# Replacements in an Antibody Fv Designed Against L-Rhamnose Mutarotase

The target was bacterial L-rhamnose mutarotase: MLRKAFVMSVFPDSHDEYQRRHNPIWPELAEVLKNHGAHHYSIFLDKQRNLLFGYVEVESEARWEAIAQTDVCQRWWKHMGDVMPSNPDNSPISDALDPVFYLD

The starting Fv, numbered sequentially along each chain, was: VH: QVQLVQSGAEVKKPGSSVKVSCKASGGTSSKYIISWVRQAPGQGLEYLGWIVVKHDYAKYNEKFKGRVTITADKSTSTAYMELSSLRSEDTAVYYCARQPDYNSDDEEEGYYWGQGTMVTVSS VL: DVVMTQSPLSLPVTLGQPASISCRSSQSLLGYNGISYLYWFQQRPGQSPRRLIYKVSNRDSGVPDRFSGSGSGTDFTLKISRVEAEDVGVYYCMQMRKTPATFGQGTKLEIK

The predicted pose of the binder on its target:
């Protein structure tokens, strides 16, 4: 499995709502994530900096990237647009993080 | 129809601060961004930062982080840009602009600019 | 940040002749929804900028049809089919695919 980490932001007034919407996420979105080989998907909030740190293990880079093309993912992104900064195509403003340590 | 009206020209000394206002009229939606762009004499456009007015969330060009503060007052539909520790290189026309909404069907929405505010920094 | 590079930076044109301005981005402007977020602005002497073209090829209201935009991915073009005296000014491309929005250097169009 490939390990991916990334950082996003949440609006300062939207911490609780962000968490509420992910507990649970849409069943259809959960299904799309699982069907595209995503595992151990966690998101952590830094409340002081309004940052969201995502971690996910994926079976394939190509299958992970294909999630962005799905109707479900694009509808989820539009749904999340009022709680987090996003690009004009509704995708989250996000930066990939480099791995610096791993212990088996 | 959206109109953006900025505060008047300012002459400032090096080391001081300037605060430019940008008042929107036309009763726009709550999902808009006010951006700040400057243009030094004879130069191109340079982006300073933006604010999501509804959420009081500002993001800055790294070049200006630490010197620029962008705020908004929702009750008066007015955004502000404050630039501190002014240098002669900060002499420019400062524009506010309304960017398309993140979630809009944005092909119809306008991209509106204020009239500009000349800020001159000289001894 | 996405770097936007325009060419030429200076464009002298004879009245009635065509003009073409190139804009290249350091990364793709194609969104996940299949839309490219590339915009063209005109700044006439002494005026605020004005949007001409949004999302590559769509003219804003009131923009003459002699202006057209094209391109994909990282390479974009603004064309003026017949330059008129009122077209004098500086033209900027801008991307909105990634925050922060960024501008090209500008192309100064002049009548020679």
């Amino acid at each position: 499995m490939l390990r991916k980490a990334f950082v996003m932001s949440v609006f300062p007034d939207s911490h609780d709502e962000y968490q509420r919407r992910h507990n649970p996420i849409w069943p259809e979105l959960a299904e799309v994530l699982k069907n595209h080989g995503a595992h151990h998907y966690s998101i952590f909030l830094d409340k002081q900096r309004n940052l969201l740190f995502g971690y996910v293990e994926v079976e394939s880079e190509a299958r992970w990237e294909a999630i962005a093309q799905t109707d479900v993912c694009q509808r989820w992104w539009k749904h999340m647009g009022d709680v987090m900064p996003s690009n004009p195509d509704n995708s989250p403003i996000s930066d990939a993080l480099d791995p610096v340590f791993y212990l088996d | 129809q959206v109109q953006l009206v900025q505060s008047g020209a300012e002459v400032k000394k090096p080391g001081s601060s300037v605060k430019v206002s940008c008042k929107a009229s036309g009763g726009t939606s709550s999902k808009y961004i006010i951006s700040w762009v400057r243009q030094a004499p004879g130069q191109g456009l340079e982006y300073l930062g933006w604010i999501v007015v509804k959420h009081d969330y500002a993001k800055y060009n790294e070049k200006f982080k630490g010197r620029v503060t962008i705020t908004a007052d929702k009750s008066t539909s007015t955004a502000y840009m404050e630039l501190s520790s002014l240098r002669s290189e900060d002499t420019a026309v400062y524009y506010c602009a309304r960017q398309p909404d993140y979630n809009s069907d944005d092909e119809e929405e306008g991209y509106y600019w204020g009239q500009g505010t000349m800020v001159t920094v000289s001894s | 940040d996405v770097v936007m590079t325009q060419s030429p930076l200076s464009l002298p044109v004879t009245l009635g002749q065509p003009a073409s301005i190139s804009c290249r981005s350091s990364q793709s402007l194609l969104g996940y929804n299949g839309i490219s977020y590339l915009y063209w602005f005109q700044q006439r002497p002494g005026q605020s900028p004005r949007r001409l073209i949004y999302k590559v090829s769509n003219r804003d209201s009131g923009v003459p049809d002699r202006f057209s935009g094209s391109g994909s991915g990282t390479d974009f073009t603004l064309k003026i089919s017949r330059v008129e005296a009122e077209d004098v000014g500086v033209y900027y491309c801008m991307q909105m695919r990634k925050t922060p929005a960024t501008f090209g250097q500008g192309t100064k169009l002049e009548i020679k």

All structures and binding outcomes here were predicted from modeled interfaces, not measured.

1. The first step combined heavy-chain K54E and N103S with light-chain N33P. Heavy-chain Lys54 had no stable contact, heavy-chain Asn103 hydrogen-bonded to the backbone of target Lys78, and light-chain Asn33 lay against target Asp89. The variant was a much poorer predicted binder and was discarded. It could not be placed reliably on the target, so contacts offered no explanation, although proline may have distorted CDR-L1.

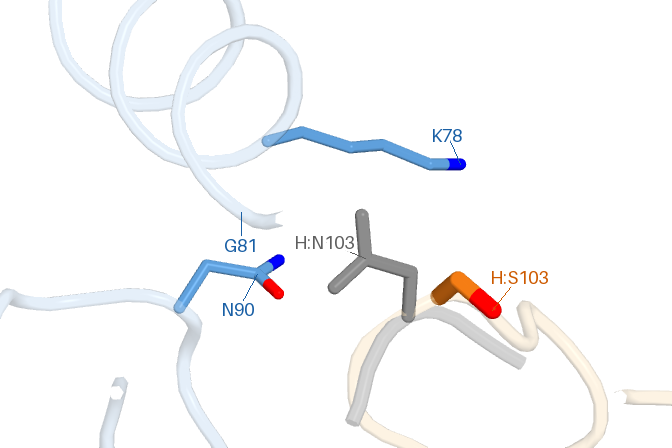
Heavy-chain N103S is shown near target Lys78, Gly81 and Asn90, with the old side chain gray, the new one orange and target residues blue. Only one of the repeated predictions is pictured each time, with dashes for its possible hydrogen bonds; the discussion ignores those that don't recur across predictions.

2. Heavy-chain Y102W was paired with light-chain Y32F. Heavy-chain Tyr102, in CDR-H3, touched target Ser86. Light-chain Tyr32, in CDR-L1, rested against target Ala68, Trp77 and Ser91, while its backbone hydrogen-bonded to target Gln74 and Asp89. Predicted binding was essentially unchanged, and the parent sequence was kept. The tryptophan bonded to the backbone of target Ser86 and reached Asn87 and Pro88. The phenylalanine preserved the tyrosine's contacts, suggesting that they did not need the hydroxyl.

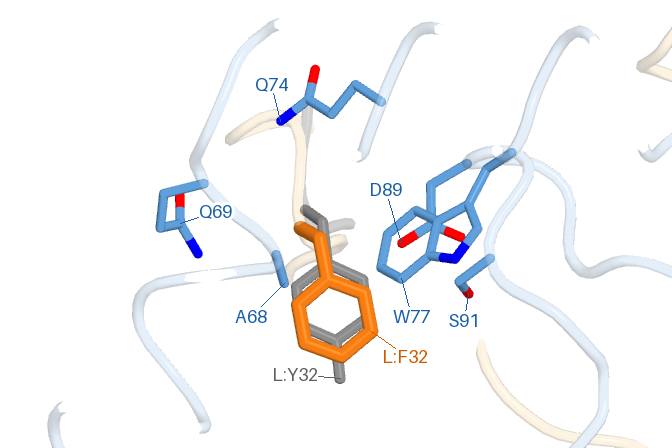
Light-chain Y32F is shown among target Ala68, Gln74, Trp77, Asp89 and Ser91.

3. This step introduced heavy-chain N103E and light-chain M96V. The asparagine bonded to the backbone of target Lys78, and the CDR-L3 methionine grazed target Pro88. In silico, the variant roughly matched the parent sequence, which was retained. The glutamate lay against target Gly81 and Asp82 and bonded to the latter's backbone, while the valine met target Pro88. The new contacts may simply have offset the lost bond.

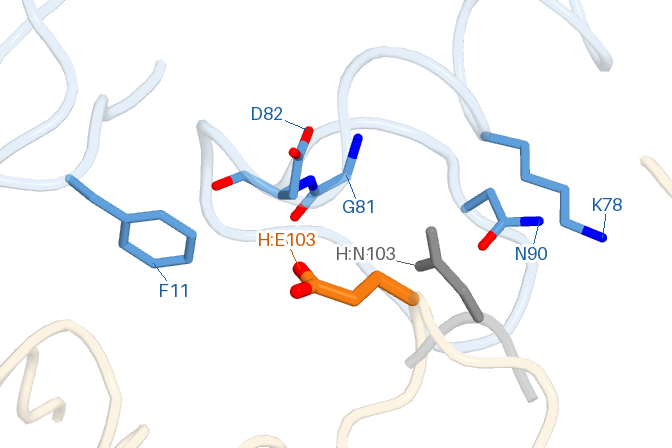
Heavy-chain N103E is shown beside target Lys78, Gly81 and Asp82.

4. Heavy-chain H55V accompanied light-chain R97H. Heavy-chain His55, in CDR-H2, touched target Phe11 and hydrogen-bonded to target Asp13 and the Asp82 backbone. Light-chain Arg97, in CDR-L3, formed a salt bridge with target Asp89. The pair underperformed severely in silico and was dropped. No dependable binding geometry emerged. Removing polar partners of the target's aspartates was a plausible cause, but neither replacement could be singled out.

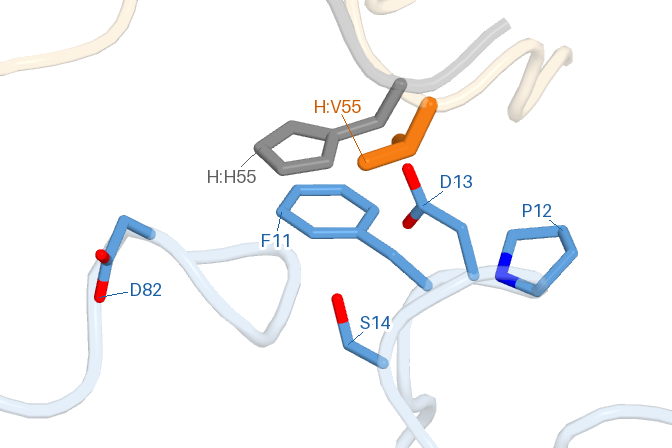
Heavy-chain H55V, overlaid on the parent pose, is shown near target Phe11, Asp13 and Asp82.

5. Heavy-chain H55V was next combined with light-chain G31Y. The histidine contacted target Phe11, Asp13 and Asp82, whereas the CDR-L1 glycine only brushed target Asp89. The result was a far poorer predicted binder, so the parent sequence stood. Its position on the target was uncertain. Valine could not supply the histidine's side-chain hydrogen bonds, but a tyrosine crowding CDR-L1 may also have mattered.

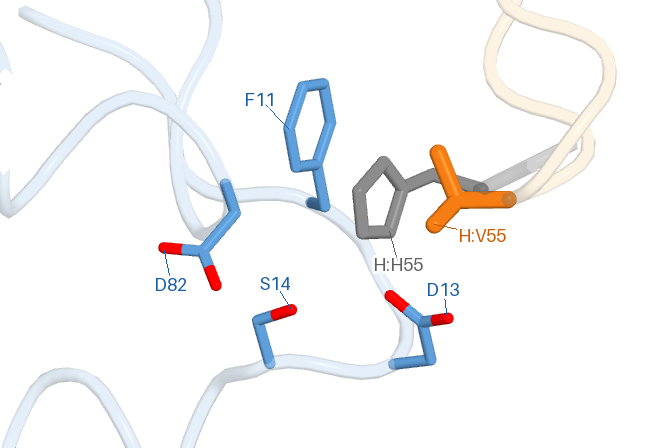
Target Phe11, Asp13, Ser14 and Asp82 are drawn around heavy-chain H55V, superimposed on the parent pose.

6. Heavy-chain V52L and H55L were made with light-chain R97K. The CDR-H2 valine had no regular partner, the histidine met target Phe11, Asp13 and Asp82, and the arginine paired with target Asp89. This variant greatly underperformed in silico and was set aside. No convincing complex was modeled. Because lysine preserved the positive charge, the loss may have reflected the missing histidine or a need for arginine's broader, branched tip.

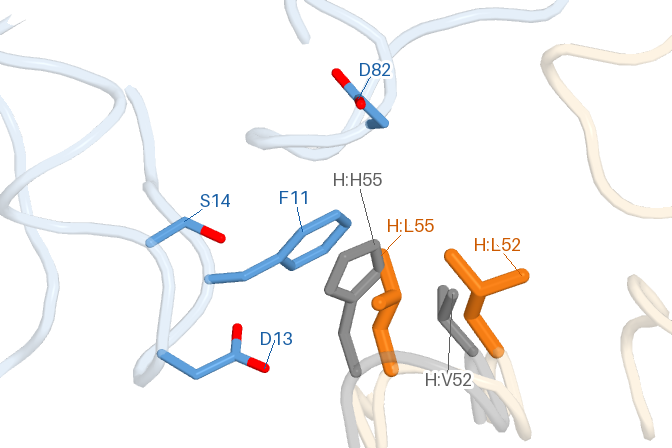
Heavy-chain H55L and V52L are shown with target Phe11, Asp13 and Asp82.

7. Light-chain Y32T and R97D replaced the ring beside target Ala68, Trp77 and Ser91 and the salt-bridge partner of target Asp89. They produced a much poorer predicted binder, and neither was kept. The binding mode was unresolved. Threonine was probably too small to stand in for the ring, and the new aspartate may have repelled target Asp89.

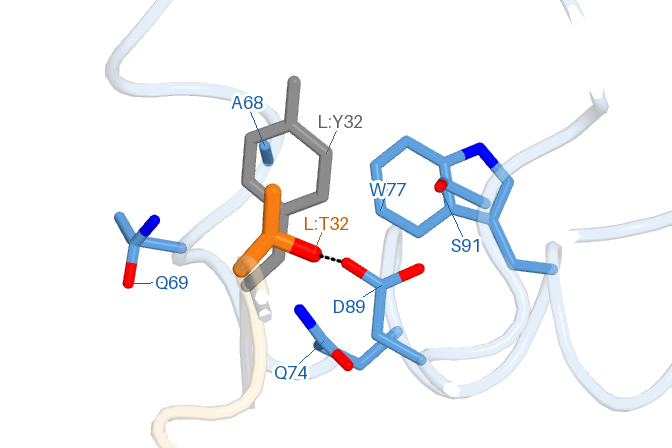
Light-chain Y32T is shown with target Ala68, Trp77, Asp89 and Ser91.

8. Light-chain G31Q and R97Y altered neighbors of target Asp89, which the glycine skimmed and the arginine engaged by charge. The variant underperformed by a wide margin in silico and was rejected. It adopted no trustworthy pose. Loss of either the positive charge or glycine's backbone freedom could have been responsible.

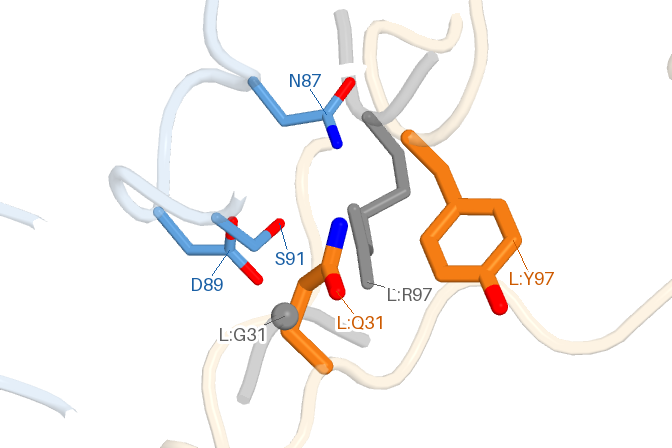
Light-chain R97Y and G31Q are shown near target Asn87, Asp89 and Ser91.

9. Heavy-chain V52L and Y102W were combined with light-chain L30V. Of the old residues, only the tyrosine had a consistent contact, with target Ser86. The variant was a better predicted binder and became the parent sequence. Heavy-chain Leu52 now reached target Phe11, and heavy-chain Trp102 bonded to the backbone of target Ser86 while covering Asn87 and Pro88. Light-chain Val30 stayed out of steady contact. Heavy-chain Asn103 gained a bond to target Ser86, but heavy-chain His55 lost its hydrogen bonds and light-chain Asn33 left target Asp89. Larger nonpolar side chains probably improved the fit, although Y102W had brought no net gain in the combination of step 2.

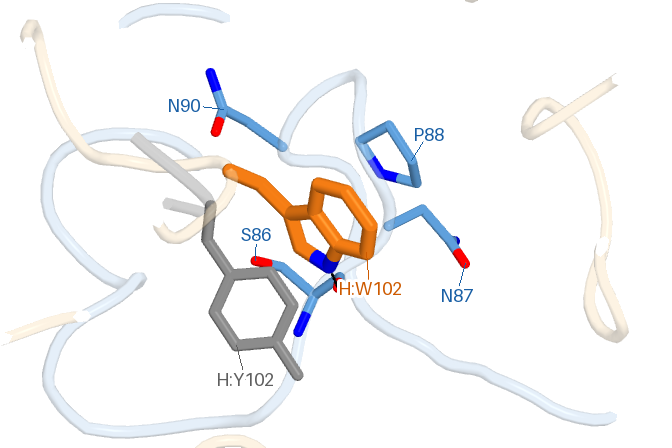
Heavy-chain Y102W is shown alongside target Ser86, Asn87 and Pro88.

10. Heavy-chain K54Y, in CDR-H2, and light-chain T99S, in CDR-L3, changed residues with no persistent target contact. The variant outperformed the parent sequence in silico, and both replacements were carried forward. Neither new residue engaged the target steadily, and the salt bridge between light-chain Arg97 and target Asp89 disappeared. The contacts did not explain the gain.

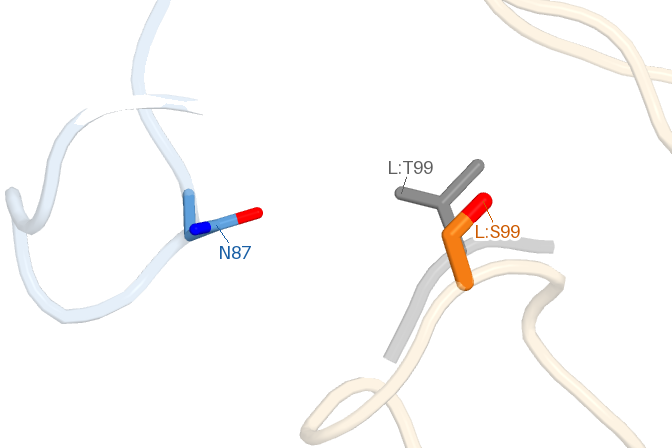
Light-chain T99S is shown near target Asn87.

11. Heavy-chain H55W came with light-chain Y32L. By now the histidine touched only target Phe11, while the tyrosine retained its original contacts around target Trp77. A far poorer predicted binder resulted, and it was discarded. The tryptophan still met target Phe11. The leucine kept target Ala68, Trp77 and Asp89 but lost Ser91 and the bond to Gln74. A branched side chain may have filled this site less well than a flat ring, though the tryptophan's bulk could also have contributed.

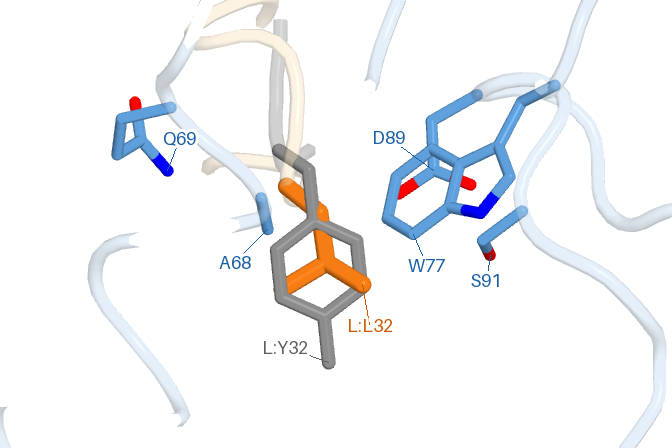
Light-chain Y32L is shown among target Ala68, Trp77, Asp89 and Ser91.

12. The heavy chain received H55D, K59F and N103T. Its His55 touched target Phe11, and its Lys59, also in CDR-H2, touched target Ile93. Its Asn103 now lay against target Gly81, bonded to target Asn90 and, through its own backbone, bonded to target Lys78. In silico the variant underperformed badly and was not retained. The aspartate stayed against target Phe11, the phenylalanine found no lasting contact, and the threonine only grazed target Lys78, Ser86 and Asn90. Both the lost contacts and a negative charge against a nonpolar ring were likely costs.

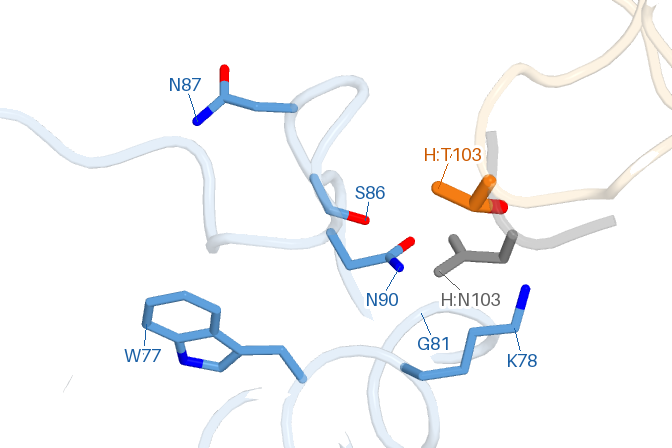
Heavy-chain N103T is shown with target Lys78, Gly81, Ser86 and Asn90.

13. Heavy-chain Y57M and N103V followed. The CDR-H2 tyrosine spanned target Phe11, Pro85 and Ile93, and the asparagine contacted target Lys78, Gly81 and Asn90. This was a much poorer predicted binder, leaving the parent sequence in place. The methionine touched target Ser9, Phe11 and Pro85 but not Ile93, and the valine lost the bond to target Asn90. New contacts elsewhere, including a bond from heavy-chain Lys59 to target Ser9, apparently could not compensate for removing the ring and the amide together.

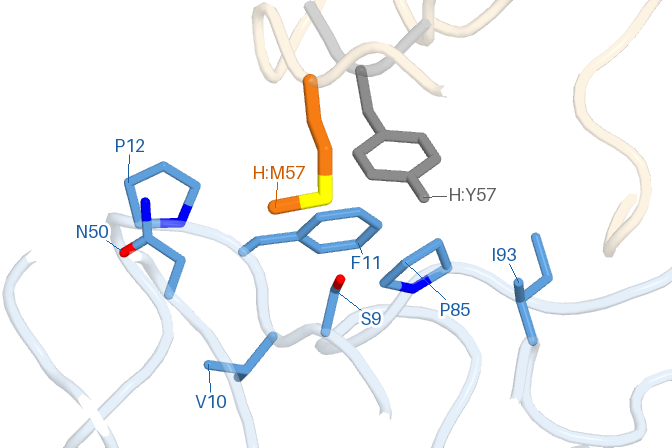
Heavy-chain Y57M is shown near target Ser9, Phe11, Pro85 and Ile93.

14. Heavy-chain G110S, in CDR-H3, was joined by light-chain M96Q and P100L, in CDR-L3. The methionine lightly touched target Pro88, and the other old residues had no stable contact. The variant outperformed the parent sequence in silico and succeeded it. The new residues added no contacts of their own. However, light-chain Arg97 regained its salt bridge with target Asp89, light-chain Lys98 met target Asn87, and heavy-chain Tyr57 reached target Ser9, while heavy-chain Asn103 lost its bond to target Asn90. The benefit was probably indirect, perhaps through a change in loop shape.

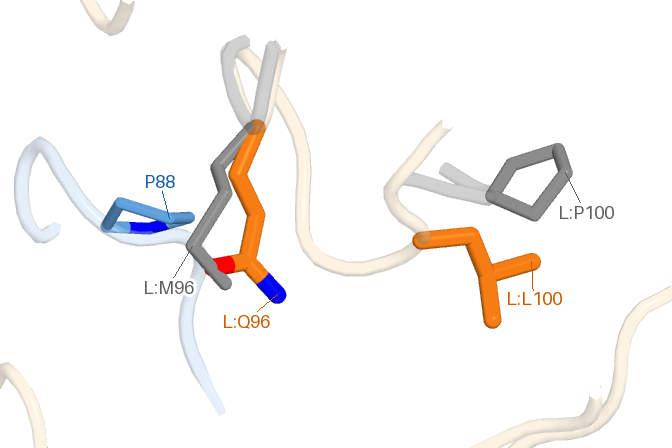
Light-chain M96Q and P100L are shown with target Pro88.

15. Heavy-chain N103Q was made with light-chain Y32M and K98R. The asparagine touched target Gly81 and bonded to target Lys78 through both backbone and side chain. The tyrosine lay against target Ala68, Trp77 and Ser91, and the lysine against target Asn87. The variant was a poorer predicted binder and was not adopted. The glutamine lost the side-chain bond, the arginine merely brushed target Asn87 and Pro88, and heavy-chain Tyr57 left target Ser9. The methionine gave up target Ser91, though it gained packing against target Asp89 and a backbone bond to target Gln69. Subtle mismatches in length and shape may have added up.

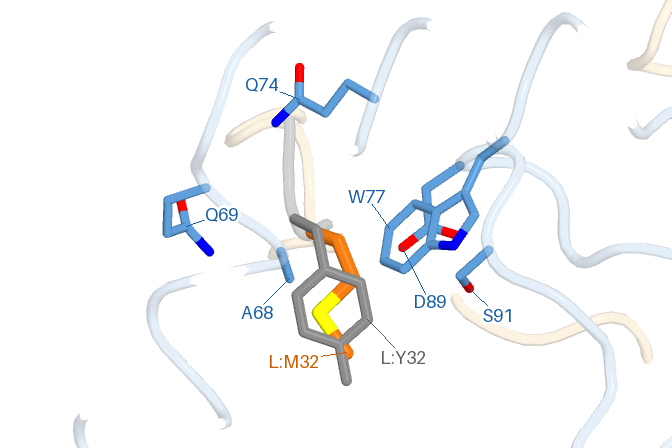
Light-chain Y32M is shown among target Ala68, Gln69, Trp77, Asp89 and Ser91.

The best design came from step 14 and was a far better predicted binder than the starting Fv, with a confidently modeled interface. It carried heavy-chain V52L, K54Y, Y102W and G110S and light-chain L30V, M96Q, T99S and P100L.

Its sequence was: VH: QVQLVQSGAEVKKPGSSVKVSCKASGGTSSKYIISWVRQAPGQGLEYLGWILVYHDYAKYNEKFKGRVTITADKSTSTAYMELSSLRSEDTAVYYCARQPDWNSDDEEESYYWGQGTMVTVSS VL: DVVMTQSPLSLPVTLGQPASISCRSSQSLVGYNGISYLYWFQQRPGQSPRRLIYKVSNRDSGVPDRFSGSGSGTDFTLKISRVEAEDVGVYYCMQQRKSLATFGQGTKLEIK

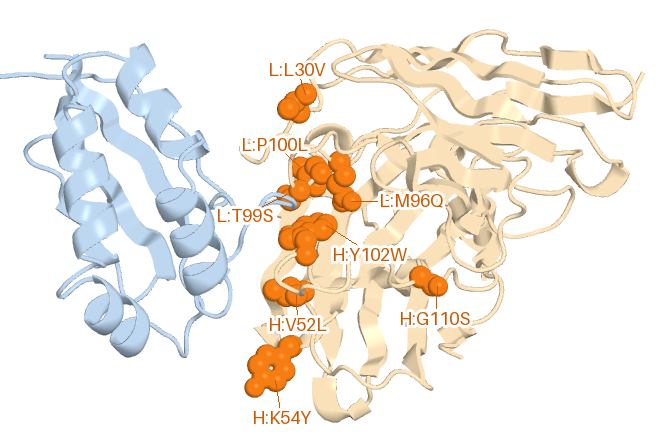
The whole final complex is shown with the target pale blue, the binder pale orange and side chains that differ from the start as orange spheres.

The predictions favored aromatic and nonpolar side chains over several patches. Heavy-chain Leu52, His55 and Tyr57 gathered around target Phe11, with heavy-chain Trp50 and Lys59 against target Ile93. Heavy-chain Trp102 and light-chain Tyr37 covered the target loop from Ser86 to Asp89. Beside target Trp77, light-chain position 32 appeared to prefer tyrosine or phenylalanine.

The favored polar partners were light-chain Arg97 for target Asp89, light-chain Lys98 and Ser99 for target Asn87, and heavy-chain Asn103 and the salt-bridging Asp105 for target Lys78. Glutamate seemed tolerable at heavy-chain position 103.

Because replacements always came in groups, the cautions remained inferences. The predictions argued against replacing heavy-chain His55 or light-chain Arg97, enlarging light-chain Gly31, removing the ring of heavy-chain Tyr57 or light-chain Tyr32, and putting serine, threonine or valine at heavy-chain position 103. They favored keeping those residues while extending nonpolar contact and varying the loop positions around them.